Designing a minibinder against a Rhodobacterales carrier domain

The target is a carrier domain-containing protein from Rhodobacterales.

Target sequence: MSFHFDTIRTDVAQALFMAPDDIGMEDNLGDLGLDSMRIMTLVLGWQDKGLTANFLSFAEDQTLAAWKAAFDAQQTNDA

Starting binder: SIKEEVIREVIRRLREVLENPEISAVEVAVELADAVLEALRDPEVSEEDKEKLKALADRLFQIYKAAKTDKEEARRKIRELIEDLQ

The predicted pose of the binder on its target:
């Protein structure tokens, strides 16, 4: 199964009841309402789809920009 | 300190999981990880304590992951974490 950063953006938007384009790359996702329970559930689901990035990469900085950087870094290891 | 209070609560809740089969290891791991991640957002927490809390969050995520597929592995990870935190 192909796993893209757009999957992350869409899943986050769905959890927040927002359109994907309404979430800024530097928006604090916790301030938008994405709690830690949701983050853990999402990361596990993404790992089931092939994400290999460490959970801490998503826990420390909760912005789409930080999560894209973590996603891009794991792609070099996966390839 | 905030770190010490979080660690105390982690130990207390994980012991409850081991002692009471009605308590879900999956749900408790999520609950505790949430508390740890909230502590990481507190600006009063030192950088040294943040590193310890990050390690704790990772351990709780590994418990969560194990608990979804292998109860005995999850229980082993829980016992190891309690021992390490003592």
């Amino acid at each position: 199964m192909s796993f893209h950063f757009d999957t992350i953006r869409t899943d986050v938007a769905q959890a927040l009841f927002m359109a994907p384009d309404d979430i800024g790359m530097e928006d604090n996702l916790g301030d938008l309402g994405l709690d830690s329970m949701r983050i853990m559930t999402l990361v596990l689901g993404w790992q089931d789809k092939g994400l290999t990035a460490n959970f801490l990469s998503f826990a420390e900085d909760q912005t789409l920009a930080a999560w894209k950087a973590a996603f891009d870094a794991q792609q070099t290891n996966d390839a | 300190s905030i770190k010490e209070e979080v660690i105390r609560e982690v130990i207390r809740r994980l012991r409850e999981v081991l002692e009471n089969p009605e308590i879900s290891a999956v749900e408790v791991a999520v609950e505790l990880a949430d508390a740890v991640l909230e502590a990481l957002r507190d600006p009063e927490v030192s950088e040294e304590d943040k590193e310890k809390l990050k390690a704790l969050a990772d351990r709780l995520f590994q418990i969560y992951k194990a608990a979804k597929t292998d109860k005995e592995e999850a229980r082993r990870k829980i016992r190891e974490l309690i021992e390490d935190l003592q």

All structures and binding effects described here are computed, not measured.

1. D34W pushes predicted binding sharply downward. The binder's Asp34, on helix 2, hydrogen-bonds to the target's Ser36 and rests against it. With tryptophan there, no reliable complex emerges. A small acidic group suits a serine hydroxyl, and the bulky ring probably sacrifices that bond while crowding the site. The starting design remains the running best.

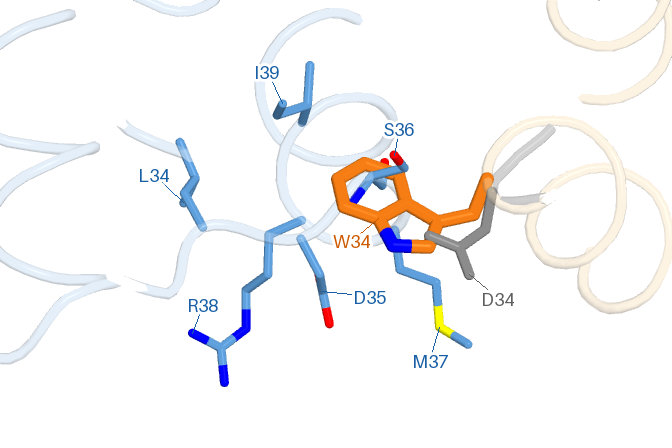
D34W on the earlier pose, with the old side chain gray, the new one orange, and target residues including Ser36 blue. In every panel, a dashed line is a polar contact in that particular model; some don't hold up in repeat predictions, and the text doesn't count them.

2. If D58F is made, binding is expected to be much poorer. The binder's Asp58, on helix 3, only grazes the target's Asn54 and Leu56. The phenylalanine variant cannot be placed with confidence and is dropped. A rigid ring may fit badly here, though such faint starting contacts explain little.

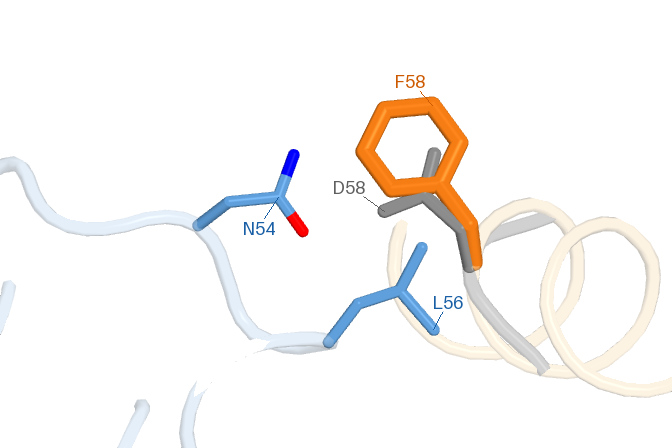
D58F overlaid on the earlier pose, beside target Asn54 and Leu56.

3. With D58Y, the binder is predicted to hold the target far less avidly. Tyrosine offers a hydroxyl that could in principle pair with the target's Asn54, yet again no trustworthy arrangement appears. This suggests that ring bulk is the trouble, and the binder keeps Asp58.

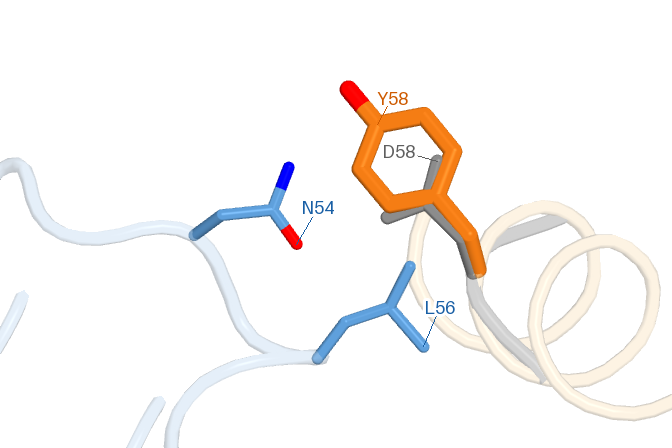
D58Y overlaid on the earlier pose, beside target Asn54 and Leu56.

4. If K65Y is introduced, the computed verdict is severe impairment. The binder's Lys65, on helix 3, brushes the target's Leu44 and Gln47, whereas the variant has no dependable binding mode. Flexible lysine may adapt where a stiff ring cannot, but the contacts do not settle this. Lysine stays.

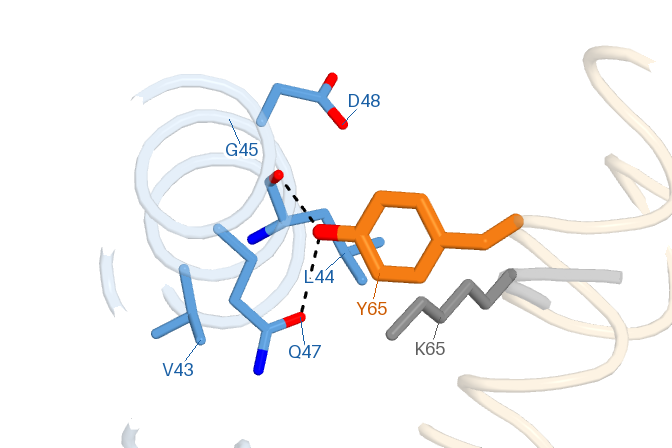
K65Y near target Leu44, Gln47 and Asp48.

5. A33V moves predicted binding upward. The binder's Ala33, on helix 2, touches only the target's Met40, while valine also reaches its Phe55. The added methyl groups plausibly fill space between these nonpolar side chains. Elsewhere, binder Tyr64 gains a hydrogen bond to target Thr41, and binder Phe61 loses contact with target Gln47. This design becomes the running best.

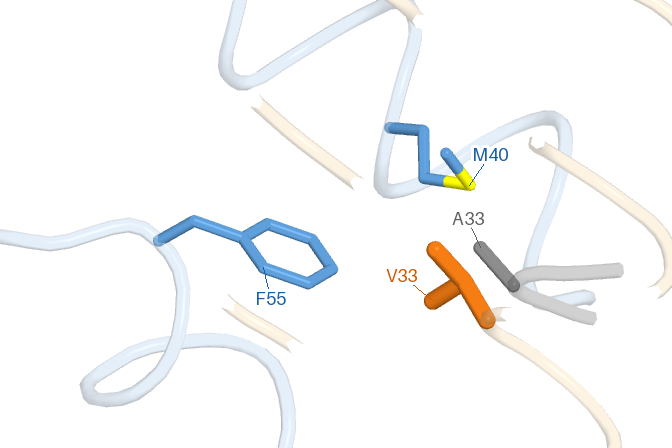
A33V beside target Met40 and Phe55.

6. If V30F is made, modelled binding is far poorer. The binder's Val30, on helix 2, lies against the target's Met37 and Met40. Phenylalanine meets the same pair, but the hydrogen bond from binder Tyr64 to target Thr41 disappears. The larger side chain may wedge the surfaces apart, and it is not kept.

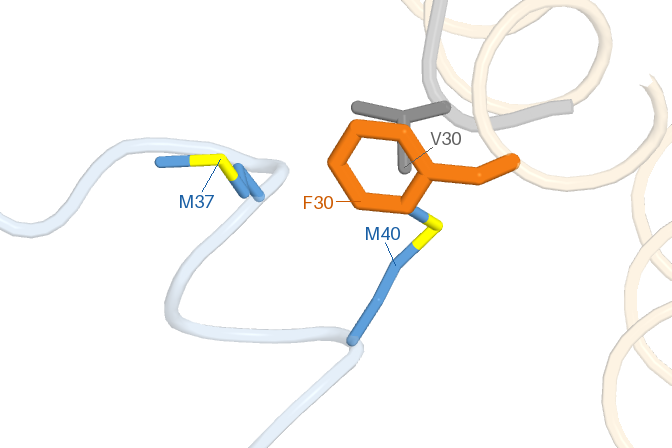
V30F beside target Met37 and Met40.

7. With F61S and Y64H, the binder is expected to grip much less tightly. On helix 3, its Phe61 nestles among the target's Met40, Val43, Leu44 and Phe55, while its Tyr64 covers target Met40 and Leu44 and bonds to Thr41. The variant finds no convincing position and is discarded. Smaller, more polar residues probably leave this greasy patch poorly covered, though neither substitution can be blamed alone.

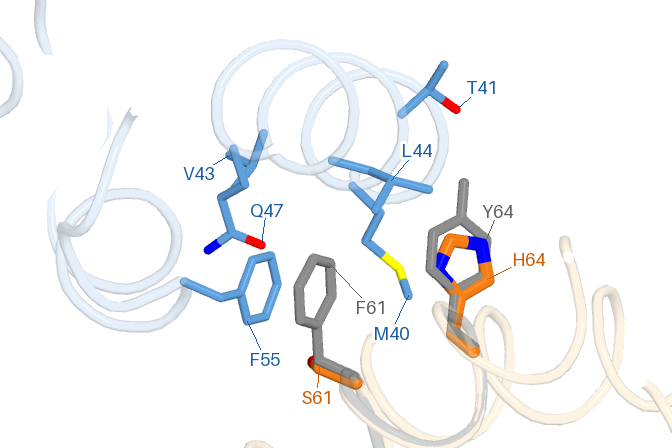
F61S and Y64H on the earlier pose, with target Met40, Thr41, Leu44 and Phe55.

8. If Y64F is introduced, the prediction is improvement. Removing the hydroxyl costs the hydrogen bond to the target's Thr41, but the ring now packs against that threonine as well as target Met40 and Leu44. Binder Val26 picks up target Met37 and binder Val30 picks up target Ser36, while binder Lys54 loses its packing against target Glu60. Closer seating seems to outweigh the lost bond. Y64F joins A33V in the running best.

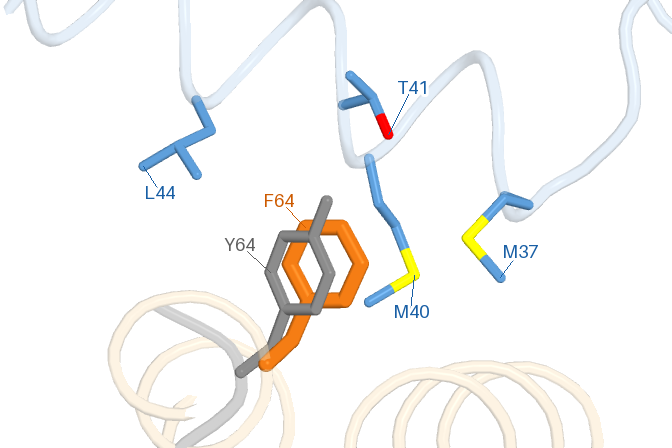
Y64F among target Met37, Met40, Thr41 and Leu44.

9. Together, V30W and D58Y drive predicted binding steeply down. Binder Trp30 keeps the target's Met37 and Met40 but loses its Ser36. Binder Asp58 by now hydrogen-bonds to target Asn54, whereas tyrosine merely leans on it. Binder Val26 and Phe64 also lose target Met37 and Thr41, respectively. Rings have already fared badly at each substituted position, so both may contribute. Neither is kept.

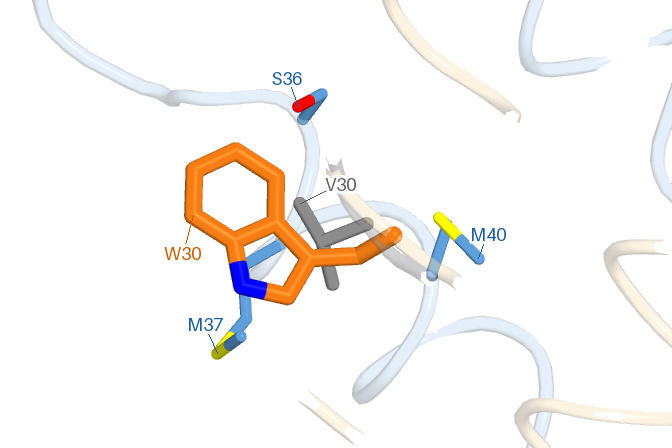
V30W beside target Ser36, Met37 and Met40.

10. If F61L is made, binding is computed to be much weaker. Leucine preserves the contacts with the target's Met40, Leu44 and Phe55 but misses its Val43. Being hydrophobic is apparently not enough, and the site seems to need the breadth of a phenyl ring. The binder retains Phe61.

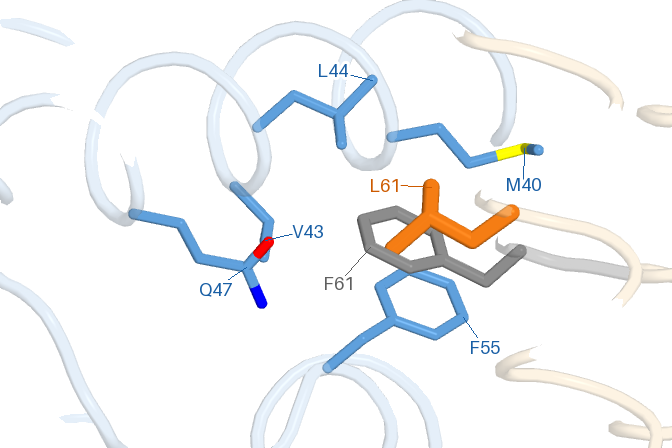
F61L among target Met40, Val43, Leu44 and Phe55.

11. With F61Q and F64R, the binder is predicted to attach far less strongly. The two rings together cover the target's Met40, Thr41, Val43, Leu44 and Phe55, and without them no credible complex is modelled. Burying an amide and a charge on this largely nonpolar surface is probably costly, since both must shed water. The pair is rejected.

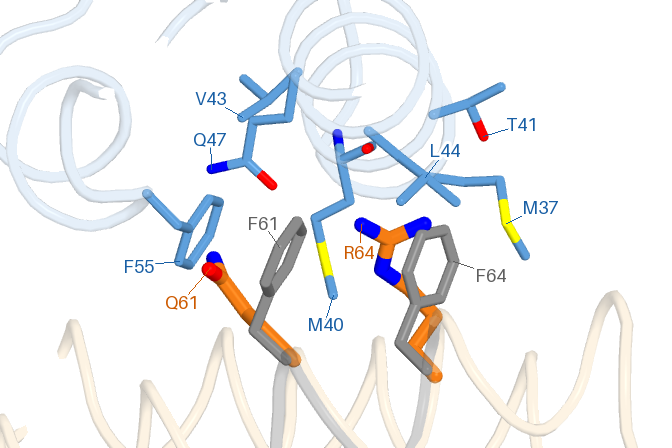
F61Q and F64R on the earlier pose, with target Met40, Val43, Leu44 and Phe55.

12. If V33L and F64Y are introduced, the forecast is a large impairment. Binder Leu33 touches target Met40 but loses Phe55, and binder Tyr64 trades packing on target Thr41 for the old hydrogen bond. Binder Val26, Val30 and Phe61 lose target Met37, Ser36 and Val43, respectively. F64Y undoes the gain of step 8, and leucine may add a mismatch in shape. The running best stands.

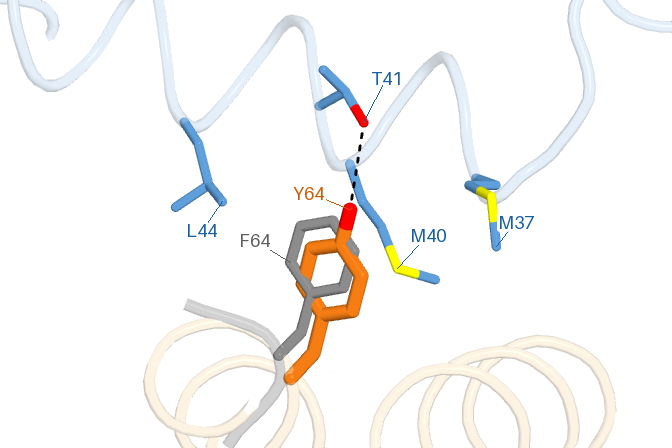
F64Y among target Met37, Met40, Thr41 and Leu44.

13. A57L and D58Q together lift predicted binding. On helix 3, binder Ala57 hardly reaches the target's Leu56, whereas leucine settles against both it and target Phe55. Binder Gln58 gives up aspartate's hydrogen bond to target Asn54 but lies along that residue and Leu56. Fuller coverage of this stretch is a likely reason, although the credit cannot be divided. Both substitutions enter the running best.

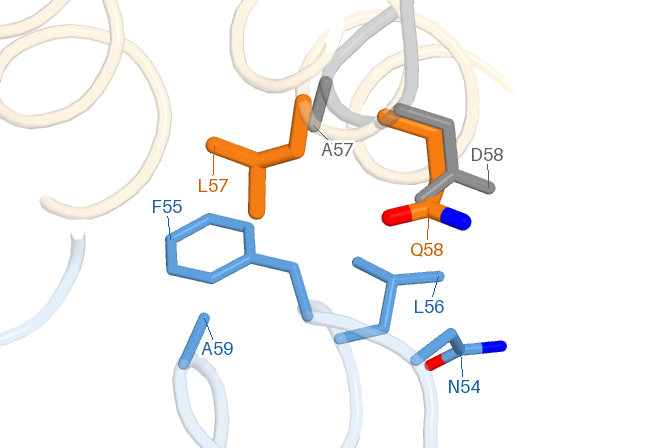
A57L and D58Q beside target Asn54, Phe55 and Leu56.

14. If K54N is made, binding is expected to be comparable. The binder's Lys54, on helix 3, touches the target's Leu56 and Glu60 and forms a salt bridge with the latter. Asparagine keeps only the leucine contact. The bridge seems to add little, as is common where water competes for charges. The running best keeps lysine.

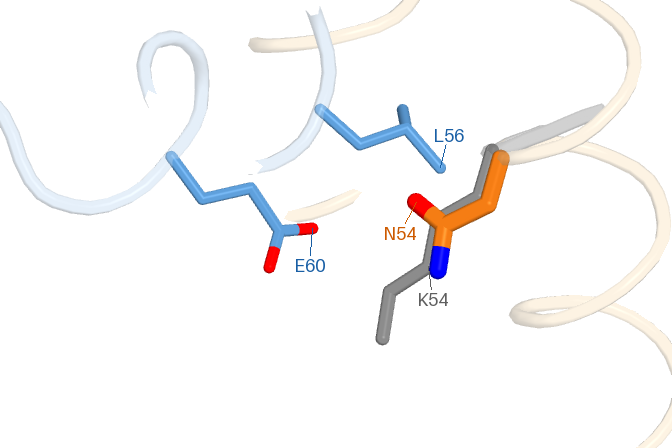
K54N beside target Leu56 and Glu60.

15. With K65R, the binder is predicted to bind about as before. Arginine retains lysine's contact with the target's Leu44 and adds a hydrogen bond to its Gln47 and a salt bridge to its Asp48. However, binder Leu57 and Gln58 both lose target Leu56, which may cancel the gains. K65R is not carried forward.

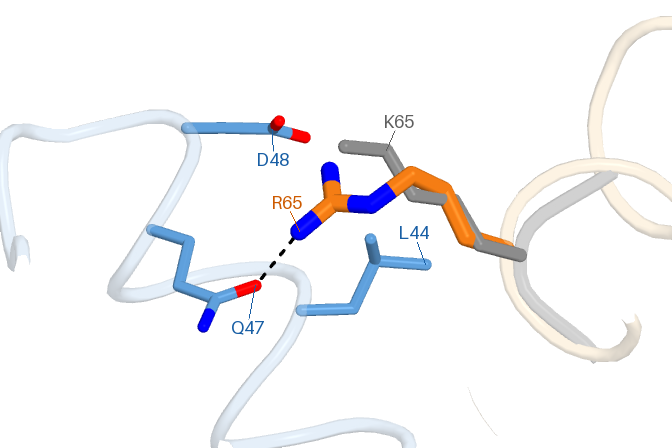
K65R beside target Leu44, Gln47 and Asp48.

16. If L57M is introduced, the computed verdict is essentially no change. Methionine touches the target's Phe55 and Leu56, as leucine does, and extends to its Ala59, while binder Gln58 loses target Asn54. Either nonpolar chain appears adequate here, and leucine stays.

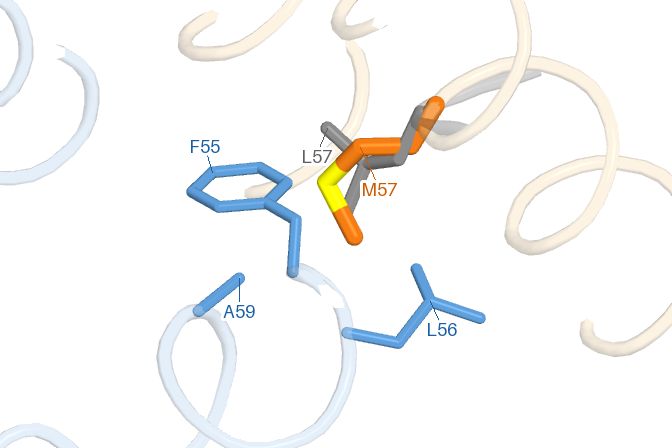
L57M beside target Phe55, Leu56 and Ala59.

17. V26L with F61M pushes predicted binding downward. Binder Leu26, on helix 2, meets target Met37 just as valine does, but binder Met61 misses target Val43. Binder Phe64 gains target Leu44 and binder Lys65 bridges to target Asp48. Against that, binder Lys54 loses its salt bridge and binder Gln58 loses target Asn54 and Leu56. The resemblance to step 10 points toward F61M without isolating it. Both are set aside.

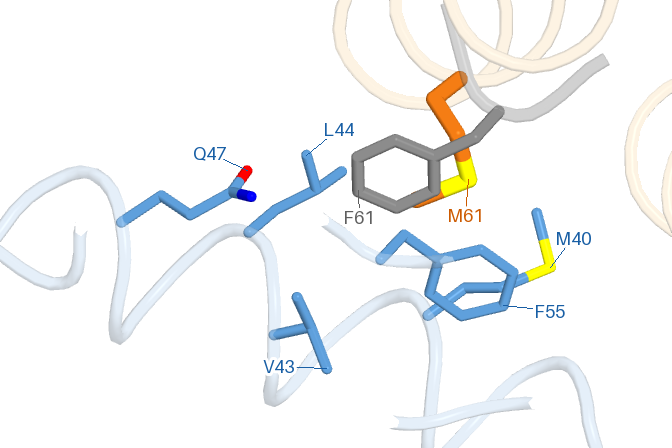
F61M among target Met40, Val43, Leu44 and Phe55.

18. If V30Y and L37W are made, modelled binding is far poorer. Binder Tyr30 loses target Ser36 but hydrogen-bonds to target Thr41. On helix 2, binder Leu37 touches only target Ala59, whereas tryptophan also bonds to that residue's backbone and reaches target Ser36, Ile39, Phe55 and Gln62. Binder Lys65 gains a bond to target Gln47, but binder Val26 and Phe64 lose target Met37, and Phe64 loses target Thr41 too. A ring at position 30 may again disturb its neighbors, leaving the effect of L37W alone unknown. Neither is adopted.

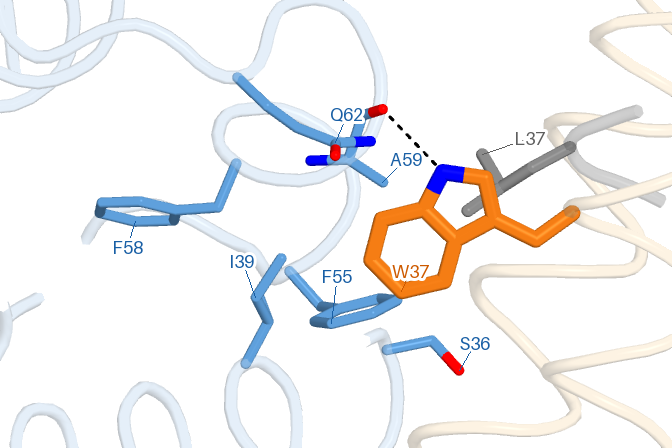
L37W among target Ser36, Ile39, Phe55, Ala59 and Gln62.

The best design overall comes from step 13. It carries A33V, A57L, D58Q and Y64F, and is predicted to bind far better than the start.

Final binder: SIKEEVIREVIRRLREVLENPEISAVEVAVELVDAVLEALRDPEVSEEDKEKLKALLQRLFQIFKAAKTDKEEARRKIRELIEDLQ

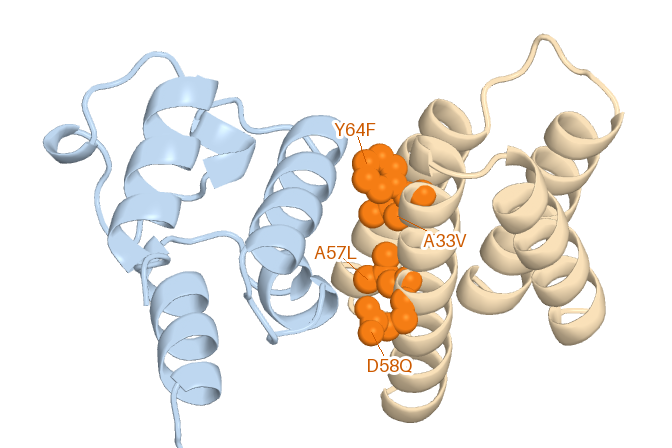
The final complex, with the target pale blue, the binder pale orange, and side chains that differ from the start as orange spheres.

The predictions favor a closely fitted nonpolar face, built from binder helices 2 and 3, over the target's Met37, Met40, Val43, Leu44, Phe55 and Leu56. At binder position 61 they favor phenylalanine, the only residue tried there that is seen to reach target Val43. At 64, phenylalanine outperforms tyrosine despite forgoing a hydrogen bond. Compact valines suit binder positions 30 and 33, and leucine or methionine suits 57, alongside glutamine at 58. Binder Asp34 is worth keeping opposite target Ser36.

The predictions disfavor aromatic rings at binder positions 30 and 58, tryptophan at 34, tyrosine at 65, and replacing the rings at 61 and 64 together with polar residues. Removing a salt bridge at binder position 54 or adding one at 65 makes little difference. On this target, predicted binding appears to depend more on side chains of well-matched size and shape than on extra polar bonds or sheer bulk.